Target, a STAS domain-containing protein from Pseudomonadota: MAIKITEQSDTLTHISIADEMTIYTVLEQKNELLAQLKPGQQLQLDLSAVPEIDSAGMQLLIHLKKKAKQLDNEFSLTNHSQTVVEVIGLFNLTSFFGDPIVITADRSAS

Starting antibody Fv: VH: QVQLKESGPGLVAPSQSLSITCTVSGFSLTDYAVNWIRQPPGKGLEWLGMIWSDGDTSYNSALKSRLSITKDNSKSQVFLKMNSLQTDDTARYYCARTGGRKKPIGGFEYWGQGTLVTVSA VL: DIQMTQTTSSLSASLGDRVTISCRASHDIDGNLNWYQQKPDGTLKLLIYYEDILNSGVPSRFSGSGSGTDYSLTISNLEQEDVATYFCQQNYNNRATFGGGTKLEIK

Co-folded model of the target and the binder:
């Protein structure tokens, strides 16, 4: 499965995503990821193995961050692929996710 | 295993006071809020109020003058008191818990079986 | 106070159907909307919370959607065990209110 729980405790769930996050995948991914948003806990998504993300994938990440706030869940994105970093910057969402993400507006293509 | 169970008087005369006890197990009342909900026969659900993990309370604004919710953390009991009962207070009374620790976030995930209270002369 | 309206009080459908139950809030509740199932024996069960999050153990044929003041519960591939009354409930302001309920029957 492209979504793997790599660590889980009473306070933390860590998930690795090894699939694209696009209009073709987000419906199933949404249900699986929402099930992991536990009230008052922490959820970390490792995106290093995500080869492609489109606007639907970004909308899913935004949705998860907003739901996490409602659930008092500490949600963070970890280990971004180059593609994910670029799309986050393109949508001007670096501060919204609060992760140490390089702002693409200050970079040539890399 | 999380459980809630209501215990009440069954039959109460009009103008009297209602007292219902919710006994809980599988969690601590210092960690979770508990809510009270009632359902008149054949009708919908009406939220009455809640007691927060820290002991603060919130009440249905229409019923606030007649309601008191208290608890005893050491006995794992939550108490509902309602004054000046009328026949339209006849209902099944439930206690319920949300999923969020400390804060009353989420939906009512755990319900008691409810206790029927009939207000009749 | 925030009032919740379920304009359809009863609904009849066939096994295998897809049904949608609507719920409207008097004020924007920003996705703070839960759905409950009450079986004919009176048993209450949380189905969905915060608009679209499926509660643990609830079949995936249940789904929620909506925003602002307008919300829906969808049941796909209707089964006999889905005979129940469905309530929406808001918790935007820590003063919960319920819709009037929608009774679902299977013909």
């Amino acid at each position: 499965m492209a979504i793997k729980i790599t660590e889980q405790s009473d306070t933390l769930t860590h998930i690795s995503i090894a699939d694209e996050m696009t209009i073709y995948t987000v419906l199933e991914q949404k249900n699986e990821l929402l099930a992991q948003l536990k009230p008052g806990q922490q959820l970390q998504l490792d995106l290093s193995a995500v080869p492609e993300i489109d606007s639907a994938g970004m909308q899913l990440l935004i949705h998860l961050k907003k739901k996490a706030k409602q659930l008092d869940n500490e949600f963070s994105l970890t280990n971004h692929s180059q593609t994910v970093v670029e799309v986050i910057g393109l949508f001007n969402l670096t501060s919204f996710f609060g992760d140490p993400i390089v702002i693409t507006a200050d970079r040539s293509a890399s | 295993q999380v459980q809630l169970k209501e215990s009440g008087p069954g039959l109460v005369a009009p103008s009297q006071s209602l007292s219902i006890t919710c006994t809980v197990s599988g969690f601590s009342l210092t960690d979770y809020a508990v809510n009270w909900i009632r359902q008149p026969p054949g009708k919908g659900l009406e939220w009455l109020g809640m007691i927060w993990s820290d002991g603060d309370t919130s009440y249905n604004s229409a019923l606030k003058s007649r309601l008191s919710i208290t608890k005893d953390n050491s006995k794992s009991q939550v108490f509902l008191k309602m004054n000046s009962l009328q026949t339209d207070d006849t209902a099944r009374y439930y206690c319920a818990r949300t999923g969020g620790r400390k804060k009353p976030i989420g939906g009512f995930e755990y319900w008691g079986q409810g206790t029927l209270v009939t207000v009749s002369a | 106070d925030i009032q919740m309206t379920q304009t359809t009080s009863s609904l009849s459908a066939s096994l295998g159907d897809r049904v949608t139950i609507s719920c409207r809030a008097s004020h924007d509740i920003d996705g703070n909307l839960n759905w409950y199932q009450q079986k004919p024996d009176g048993t209450l069960k949380l189905l969905i919370y915060y608009e679209d999050i499926l509660n643990s153990g609830v079949p995936s044929r249940f789904s929620g959607s909506g925003s602002g003041t307008d919300y829906s519960l969808t049941i796909s591939n209707l089964e006999q065990e889905d005979v129940a009354t469905y309530f929406c409930q808001q918790n935007y302001n820590n003063r919960a209110t319920f819709g009037g309920g929608t009774k679902l029957e299977i013909k």

The site combines target helix residues Lys30, Leu34, His63, Lys67, Gln70 and Leu71 with loop residues Leu37, Pro39, Gly40 and Asp72. Initially, the light chain meets the helices, chiefly through CDR-L2, whose Glu51 pairs with target Lys67. Heavy-chain CDR-H3 reaches the loops, its Lys103 pairing with target Asp72. Numbering is sequential along each chain.

The structures and binding changes reported here are predicted, not measured. Each variant derives from the best design so far, termed the parent sequence.

## Variant 1: light-chain 31

Light-chain glycine 31, which grazes target Lys67 and Gln70, is changed to lysine. In predicted binding, the variant is greatly impaired. No reliable complex emerges, but repulsion from target Lys67 is a plausible cause.

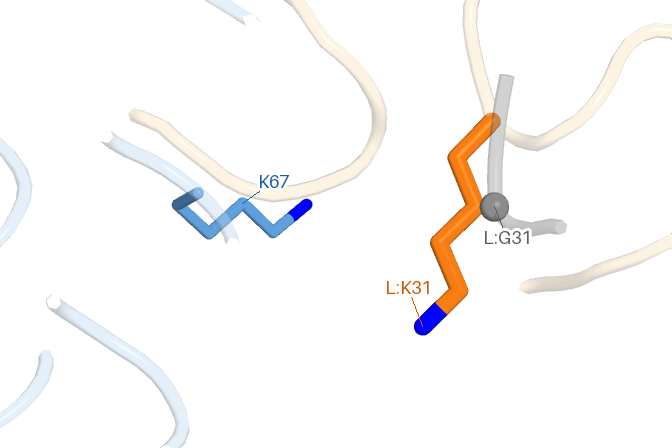
Light-chain glycine 31 (gray) to lysine (orange), with target Lys67 (blue). In every panel, a dashed line is a polar contact in that particular model; the text counts only contacts that most of the models share.

## Variant 2: both chains

The edits are heavy-chain glycine 99 to leucine, heavy-chain isoleucine 105 to valine and light-chain isoleucine 53 to glutamine. The original residues respectively brush target Pro39, rest against Pro39, Leu71 and Asp72, and cover Leu34 and Lys67. This form is predicted to perform far worse than the parent sequence. Its placement is uncertain, and no single edit can be blamed.

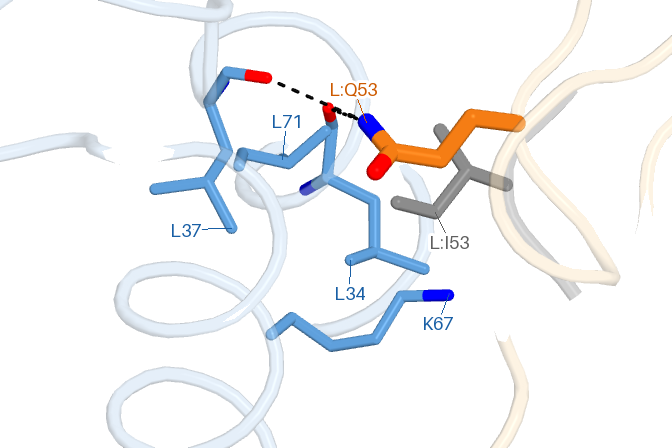
Light-chain isoleucine 53 to glutamine, with target Leu34, Leu37, Lys67 and Leu71.

## Variant 3: light-chain 53

Light-chain isoleucine 53 to valine shortens the side chain lying against target Leu34 and Lys67. With the parent sequence as the baseline, the edit lowers predicted affinity. No dependable structure results, although valine may reach target Leu34 less well.

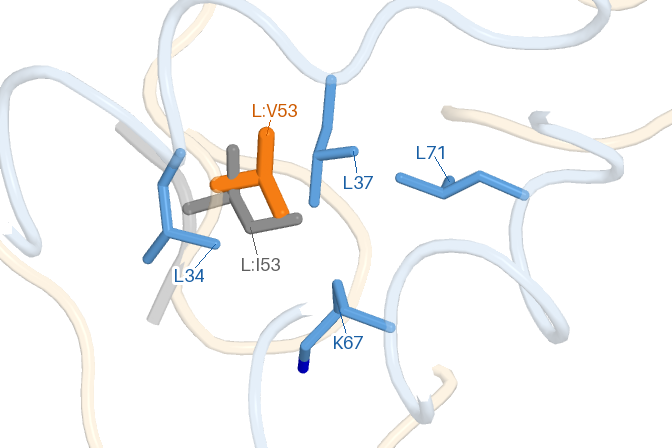
Light-chain isoleucine 53 to valine, with target Leu34, Leu37, Lys67 and Leu71.

## Variant 4: light-chain 31

Light-chain glycine 31, at the edge of target Lys67 and Gln70, becomes aspartate. Binding is computed to be essentially unchanged. The aspartate forms a salt bridge with target Lys67, while light-chain Ile53 loses its packing there, so the effects may cancel. The edit is not retained.

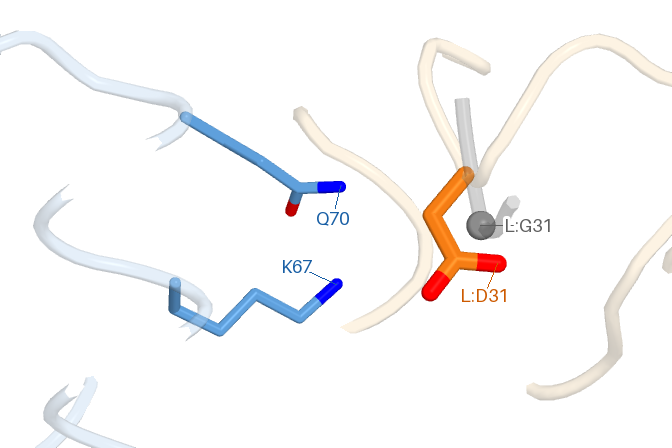
Light-chain glycine 31 to aspartate, with target Lys67 and Gln70.

## Variant 5: heavy-chain 100

Heavy-chain glycine 100, which scarcely reaches target Pro39, is changed to arginine. Modelled binding is impaired. The new contacts are uncertain, but the loop may need glycine's small size or flexibility.

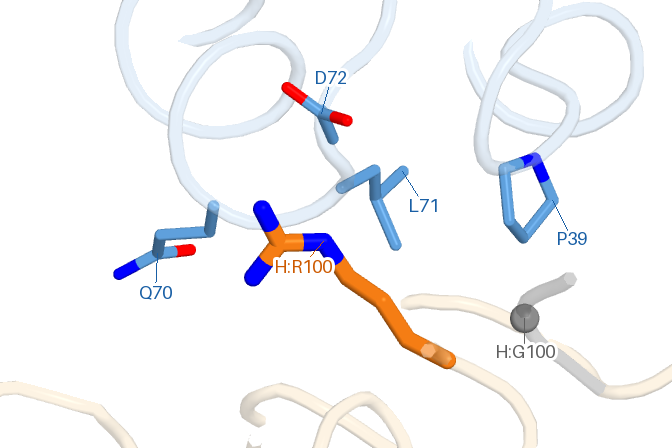
Heavy-chain glycine 100 to arginine, with target Pro39, Gln70, Leu71 and Asp72.

## Variant 6: light-chain 52

Light-chain aspartate 52, salt-bridged to target Lys30 and Lys67 and hydrogen-bonded to His63, becomes alanine. This form is expected to bind far worse than the parent sequence. It cannot be placed reliably, probably because a methyl group offers this basic patch neither charge nor hydrogen bonding.

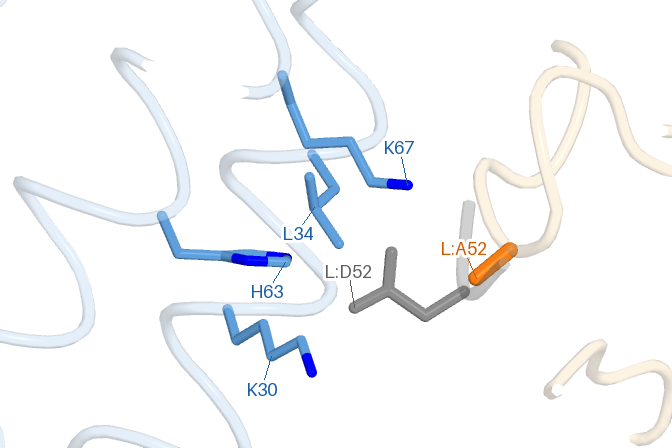
Light-chain aspartate 52 to alanine, with target Lys30, Leu34, His63 and Lys67.

## Variant 7: both chains

Heavy-chain aspartate 31 to serine accompanies light-chain aspartate 30 to phenylalanine and glycine 31 to glutamate. Beforehand, the first makes no lasting contact, the second hydrogen-bonds through its backbone to target Gln70, and the third skims target Lys67 and Gln70. Together, the edits sharply lower predicted affinity. Without a trustworthy complex, the cause remains unresolved.

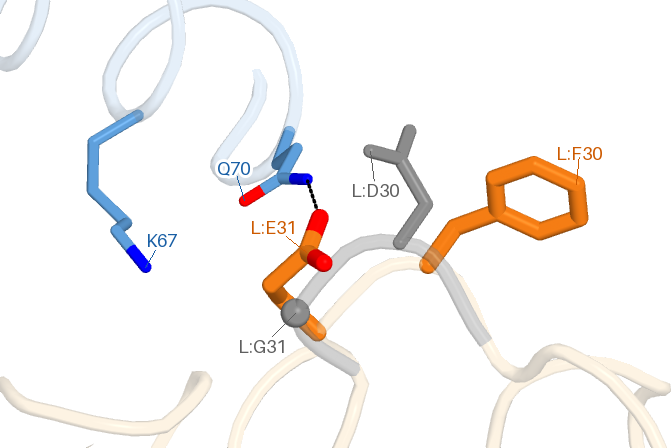
Light-chain glycine 31 to glutamate and aspartate 30 to phenylalanine, with target Lys67 and Gln70.

## Variant 8: heavy-chain 99

Heavy-chain glycine 99, in marginal contact with target Pro39, becomes methionine. The prediction is improved binding, and the edit is carried forward. Methionine also only brushes that proline, so the contacts do not explain the gain.

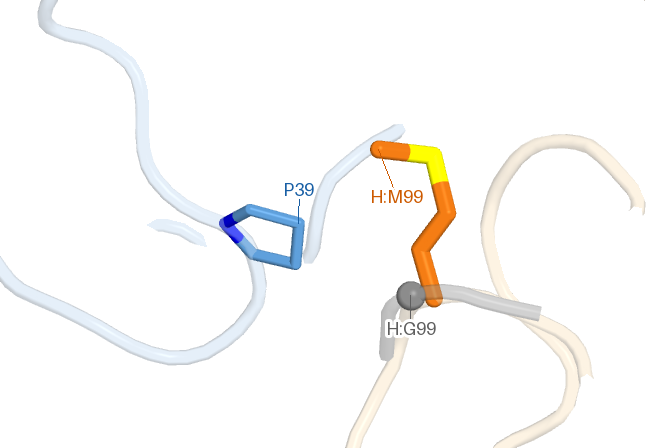
Heavy-chain glycine 99 to methionine, with target Pro39.

## Variant 9: light-chain 50

Light-chain tyrosine 50 is changed to glutamine. The tyrosine lies against target Gln70 and Leu71, hydrogen-bonding to the Gln70 backbone and, through its own backbone, to target Lys67. Predicted binding improves, and the edit is kept.

Glutamine preserves the packing and the Lys67 bond but hydrogen-bonds to the side chain of target Gln70, as light-chain Asp30 now does with its own side chain. Heavy-chain Met99 also settles against target Pro39. A slimmer, flexible amide may allow a closer polar fit.

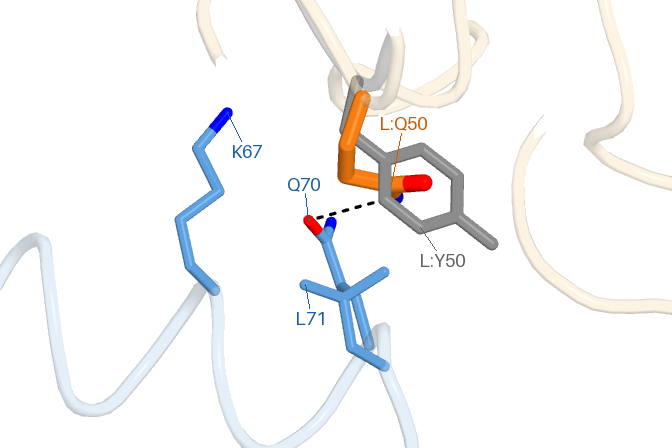
Light-chain tyrosine 50 to glutamine, with target Lys67, Gln70 and Leu71.

## Variant 10: both chains

Heavy-chain isoleucine 105 to valine joins light-chain tyrosine 49 to phenylalanine and aspartate 52 to glutamate. The isoleucine meets target Pro39, Leu71 and Asp72, the framework tyrosine meets Leu71, and the aspartate engages Lys30, His63 and Lys67. This form is predicted to outperform the parent sequence and replaces it.

Light-chain Glu52 keeps the polar contacts and adds packing against target Leu34 and Lys67, while light-chain Phe49 adds target Pro39. Heavy-chain Val105 retains only target Leu71, and heavy-chain Lys103 gains packing against target Asp72. The longer acid and less polar ring may fit better, but neither contribution is isolated.

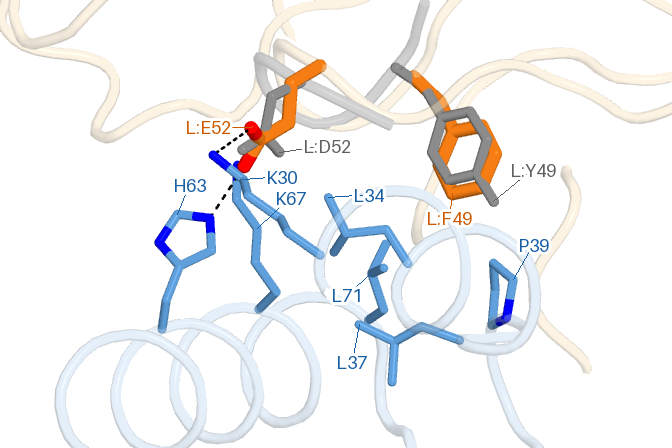
Light-chain aspartate 52 to glutamate and tyrosine 49 to phenylalanine, with target Lys30, Leu34, Pro39, His63, Lys67 and Leu71.

## Variant 11: light-chain 53

Light-chain isoleucine 53, now resting on target Leu34 alone, becomes arginine. Relative to the parent sequence, computed affinity falls steeply. Arginine contacts target Leu34 and Leu37 and hydrogen-bonds to their backbones, and light-chain Gln50 gains contacts with target Lys67. However, light-chain Phe49 loses target Pro39 and Leu71, and light-chain Asp30 loses its side-chain bond to target Gln70. Accommodating the long, charged residue apparently costs more than it returns.

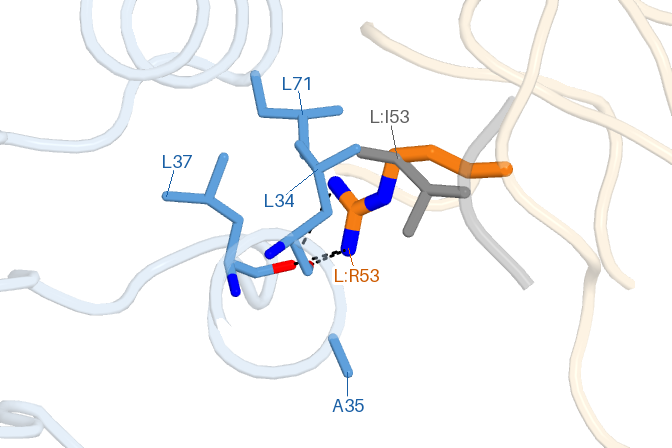
Light-chain isoleucine 53 to arginine, with target Leu34, Ala35, Leu37 and Leu71.

## Variant 12: light-chain 52

Light-chain glutamate 52, which engages target Lys30, Leu34, His63 and Lys67, becomes histidine. The prediction is greatly weakened binding. Histidine touches the same residues and still hydrogen-bonds to His63, but the salt bridges vanish, suggesting that packing cannot replace negative charge.

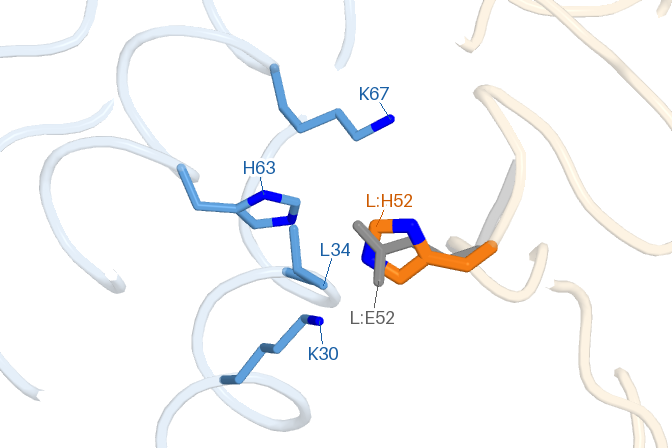
Light-chain glutamate 52 to histidine, with target Lys30, Leu34, His63 and Lys67.

## Variant 13: heavy-chain 105

Heavy-chain valine 105, lying against target Leu71, becomes threonine. Modelled binding is about the same, and valine stays. The similarly shaped threonine keeps the packing and hydrogen-bonds to the Leu71 backbone, perhaps just repaying the cost of stripping water from its hydroxyl.

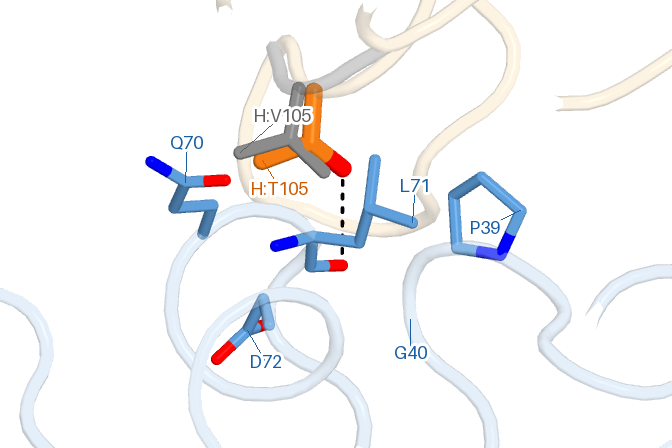
Heavy-chain valine 105 to threonine, with target Pro39, Leu71 and Asp72, the old binder superposed on the new pose.

## Variant 14: both chains

Heavy-chain arginine 101 to tyrosine accompanies light-chain phenylalanine 49 to serine and glutamine 50 to tyrosine. The arginine skims target Pro39, Gly40 and Asp72, the phenylalanine covers Pro39 and Leu71, and the glutamine engages Lys67, Gln70 and Leu71. This form is predicted to perform far worse than the parent sequence.

Heavy-chain Tyr101 reaches target Asp10, Thr11 and Gln41. Light-chain Tyr50 meets target Pro39 and Leu71 but leaves Gln70, while light-chain Ser49 disengages and heavy-chain Val105 loses its packing. Losses around target Gln70 and Leu71 may outweigh the gains, though the edits cannot be separated.

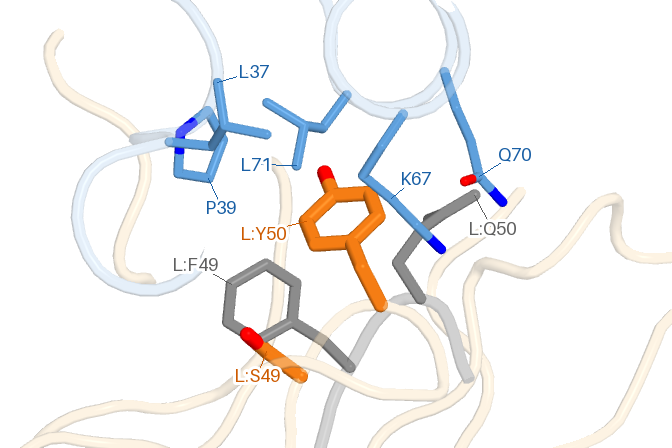
Light-chain glutamine 50 to tyrosine and phenylalanine 49 to serine, with target Pro39, Lys67, Gln70 and Leu71.

## Variant 15: both chains

Heavy-chain glycine 106 to valine joins light-chain phenylalanine 49 to valine and glutamate 52 to glutamine. The glycine grazes target Leu71, the ring covers Pro39 and Leu71, and the acid bridges Lys30 and Lys67. The combination greatly lowers expected affinity. No reliable structure emerges; the lost charge is one plausible contributor.

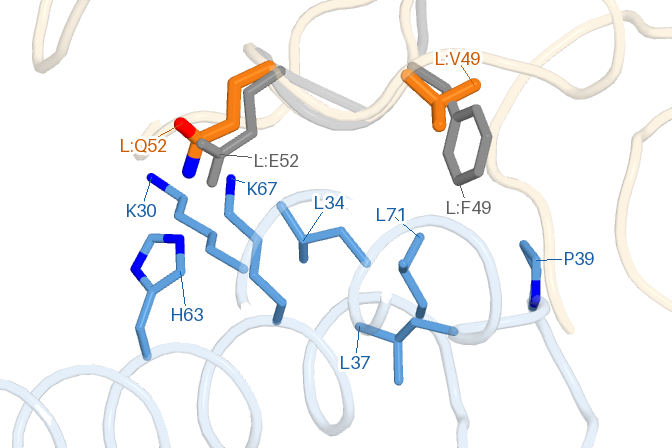
Light-chain glutamate 52 to glutamine and phenylalanine 49 to valine, superposed on the earlier pose, with target Lys30, Pro39, Lys67 and Leu71.

## Variant 16: both chains

Starting from those same contacts, the edits are heavy-chain glycine 106 to tyrosine with light-chain phenylalanine 49 to tyrosine and glutamate 52 to arginine. Binding is computed to be much weaker. The placement is again uncertain. Arginine could repel target Lys30 and Lys67, although the other edits may contribute.

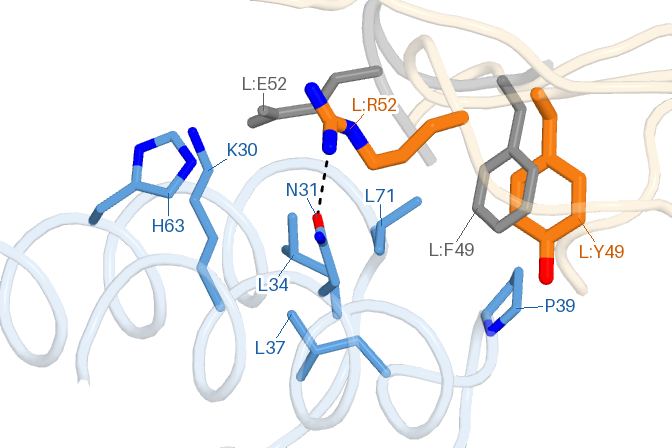
Light-chain glutamate 52 to arginine and phenylalanine 49 to tyrosine, with target Lys30, Pro39, His63 and Leu71.

## Variant 17: heavy-chain 100

Heavy-chain glycine 100, just within reach of target Pro39, becomes phenylalanine. Predicted binding is severely impaired. The ring lies against target Pro39 and Leu71, but the binder shifts and heavy-chain Met99 loses that proline. As with arginine, a large side chain seems poorly accommodated here.

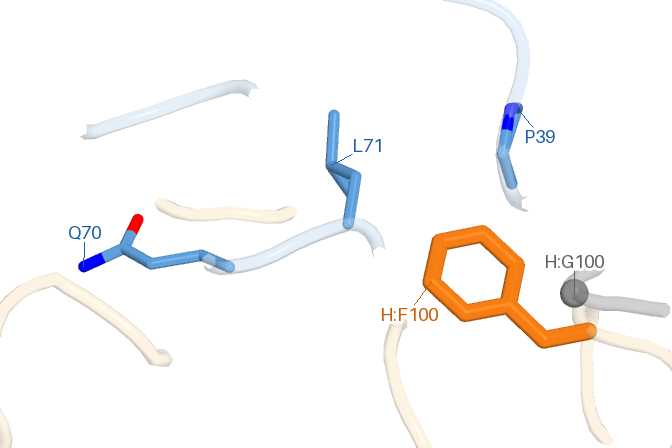
Heavy-chain glycine 100 to phenylalanine, with target Pro39, Gln70 and Leu71.

## Variant 18: both chains

Heavy-chain valine 105 to tyrosine and glycine 106 to methionine accompany light-chain isoleucine 53 to leucine. The valine contacts target Leu71, the glycine grazes it, and the isoleucine meets target Leu34. This form is predicted to perform worse than the parent sequence.

Heavy-chain Tyr105 adds target Pro39, while heavy-chain Met106 finds no stable partner. Light-chain Leu53 adds target Lys67, and light-chain Ser56 hydrogen-bonds to target Lys38, but light-chain Asp30 loses its side-chain bond to target Gln70. These mixed changes identify no clear cause.

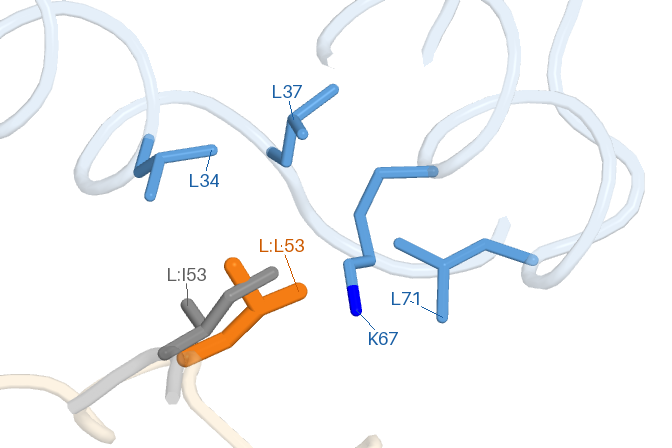
Light-chain isoleucine 53 to leucine, with target Leu34, Leu37, Lys67 and Leu71.

## The resulting design

Variant 10 is best overall, with a confidently modelled interface and far better predicted binding than the start. It carries heavy-chain Met99 and Val105 with light-chain Phe49, Gln50 and Glu52.

Final sequence: VH: QVQLKESGPGLVAPSQSLSITCTVSGFSLTDYAVNWIRQPPGKGLEWLGMIWSDGDTSYNSALKSRLSITKDNSKSQVFLKMNSLQTDDTARYYCARTMGRKKPVGGFEYWGQGTLVTVSA VL: DIQMTQTTSSLSASLGDRVTISCRASHDIDGNLNWYQQKPDGTLKLLIFQEEILNSGVPSRFSGSGSGTDYSLTISNLEQEDVATYFCQQNYNNRATFGGGTKLEIK

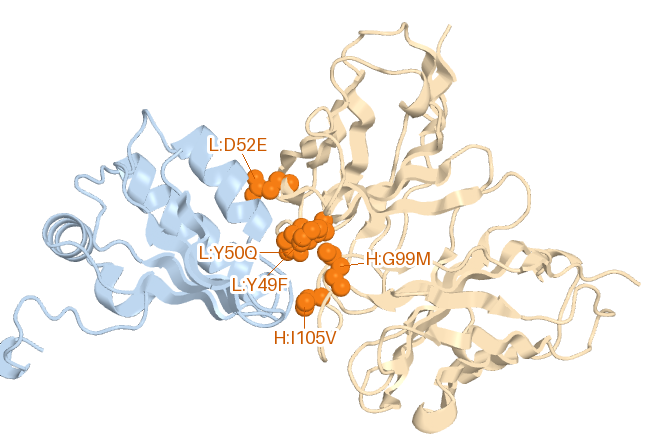
The final complex, with the target pale blue, the binder pale orange and the changed side chains as orange spheres.

The predictions favor an acid at light-chain 52, facing target Lys30, His63 and Lys67. They also favor glutamine at light-chain 50 beside target Gln70, and isoleucine at light-chain 53 against target Leu34. Target Pro39 and Leu71 appear to suit nonpolar cover from an aromatic ring at light-chain 49 and methionine at heavy-chain 99, with compact valine or threonine at heavy-chain 105. Light-chain Asp30 and Glu51 and heavy-chain Lys103 supply further polar contacts, though none is tested alone.

The predictions disfavor removing the acid at light-chain 52, placing lysine at light-chain 31, shortening or positively charging light-chain 53, and adding bulk at heavy-chain 100, even when such edits create new contacts.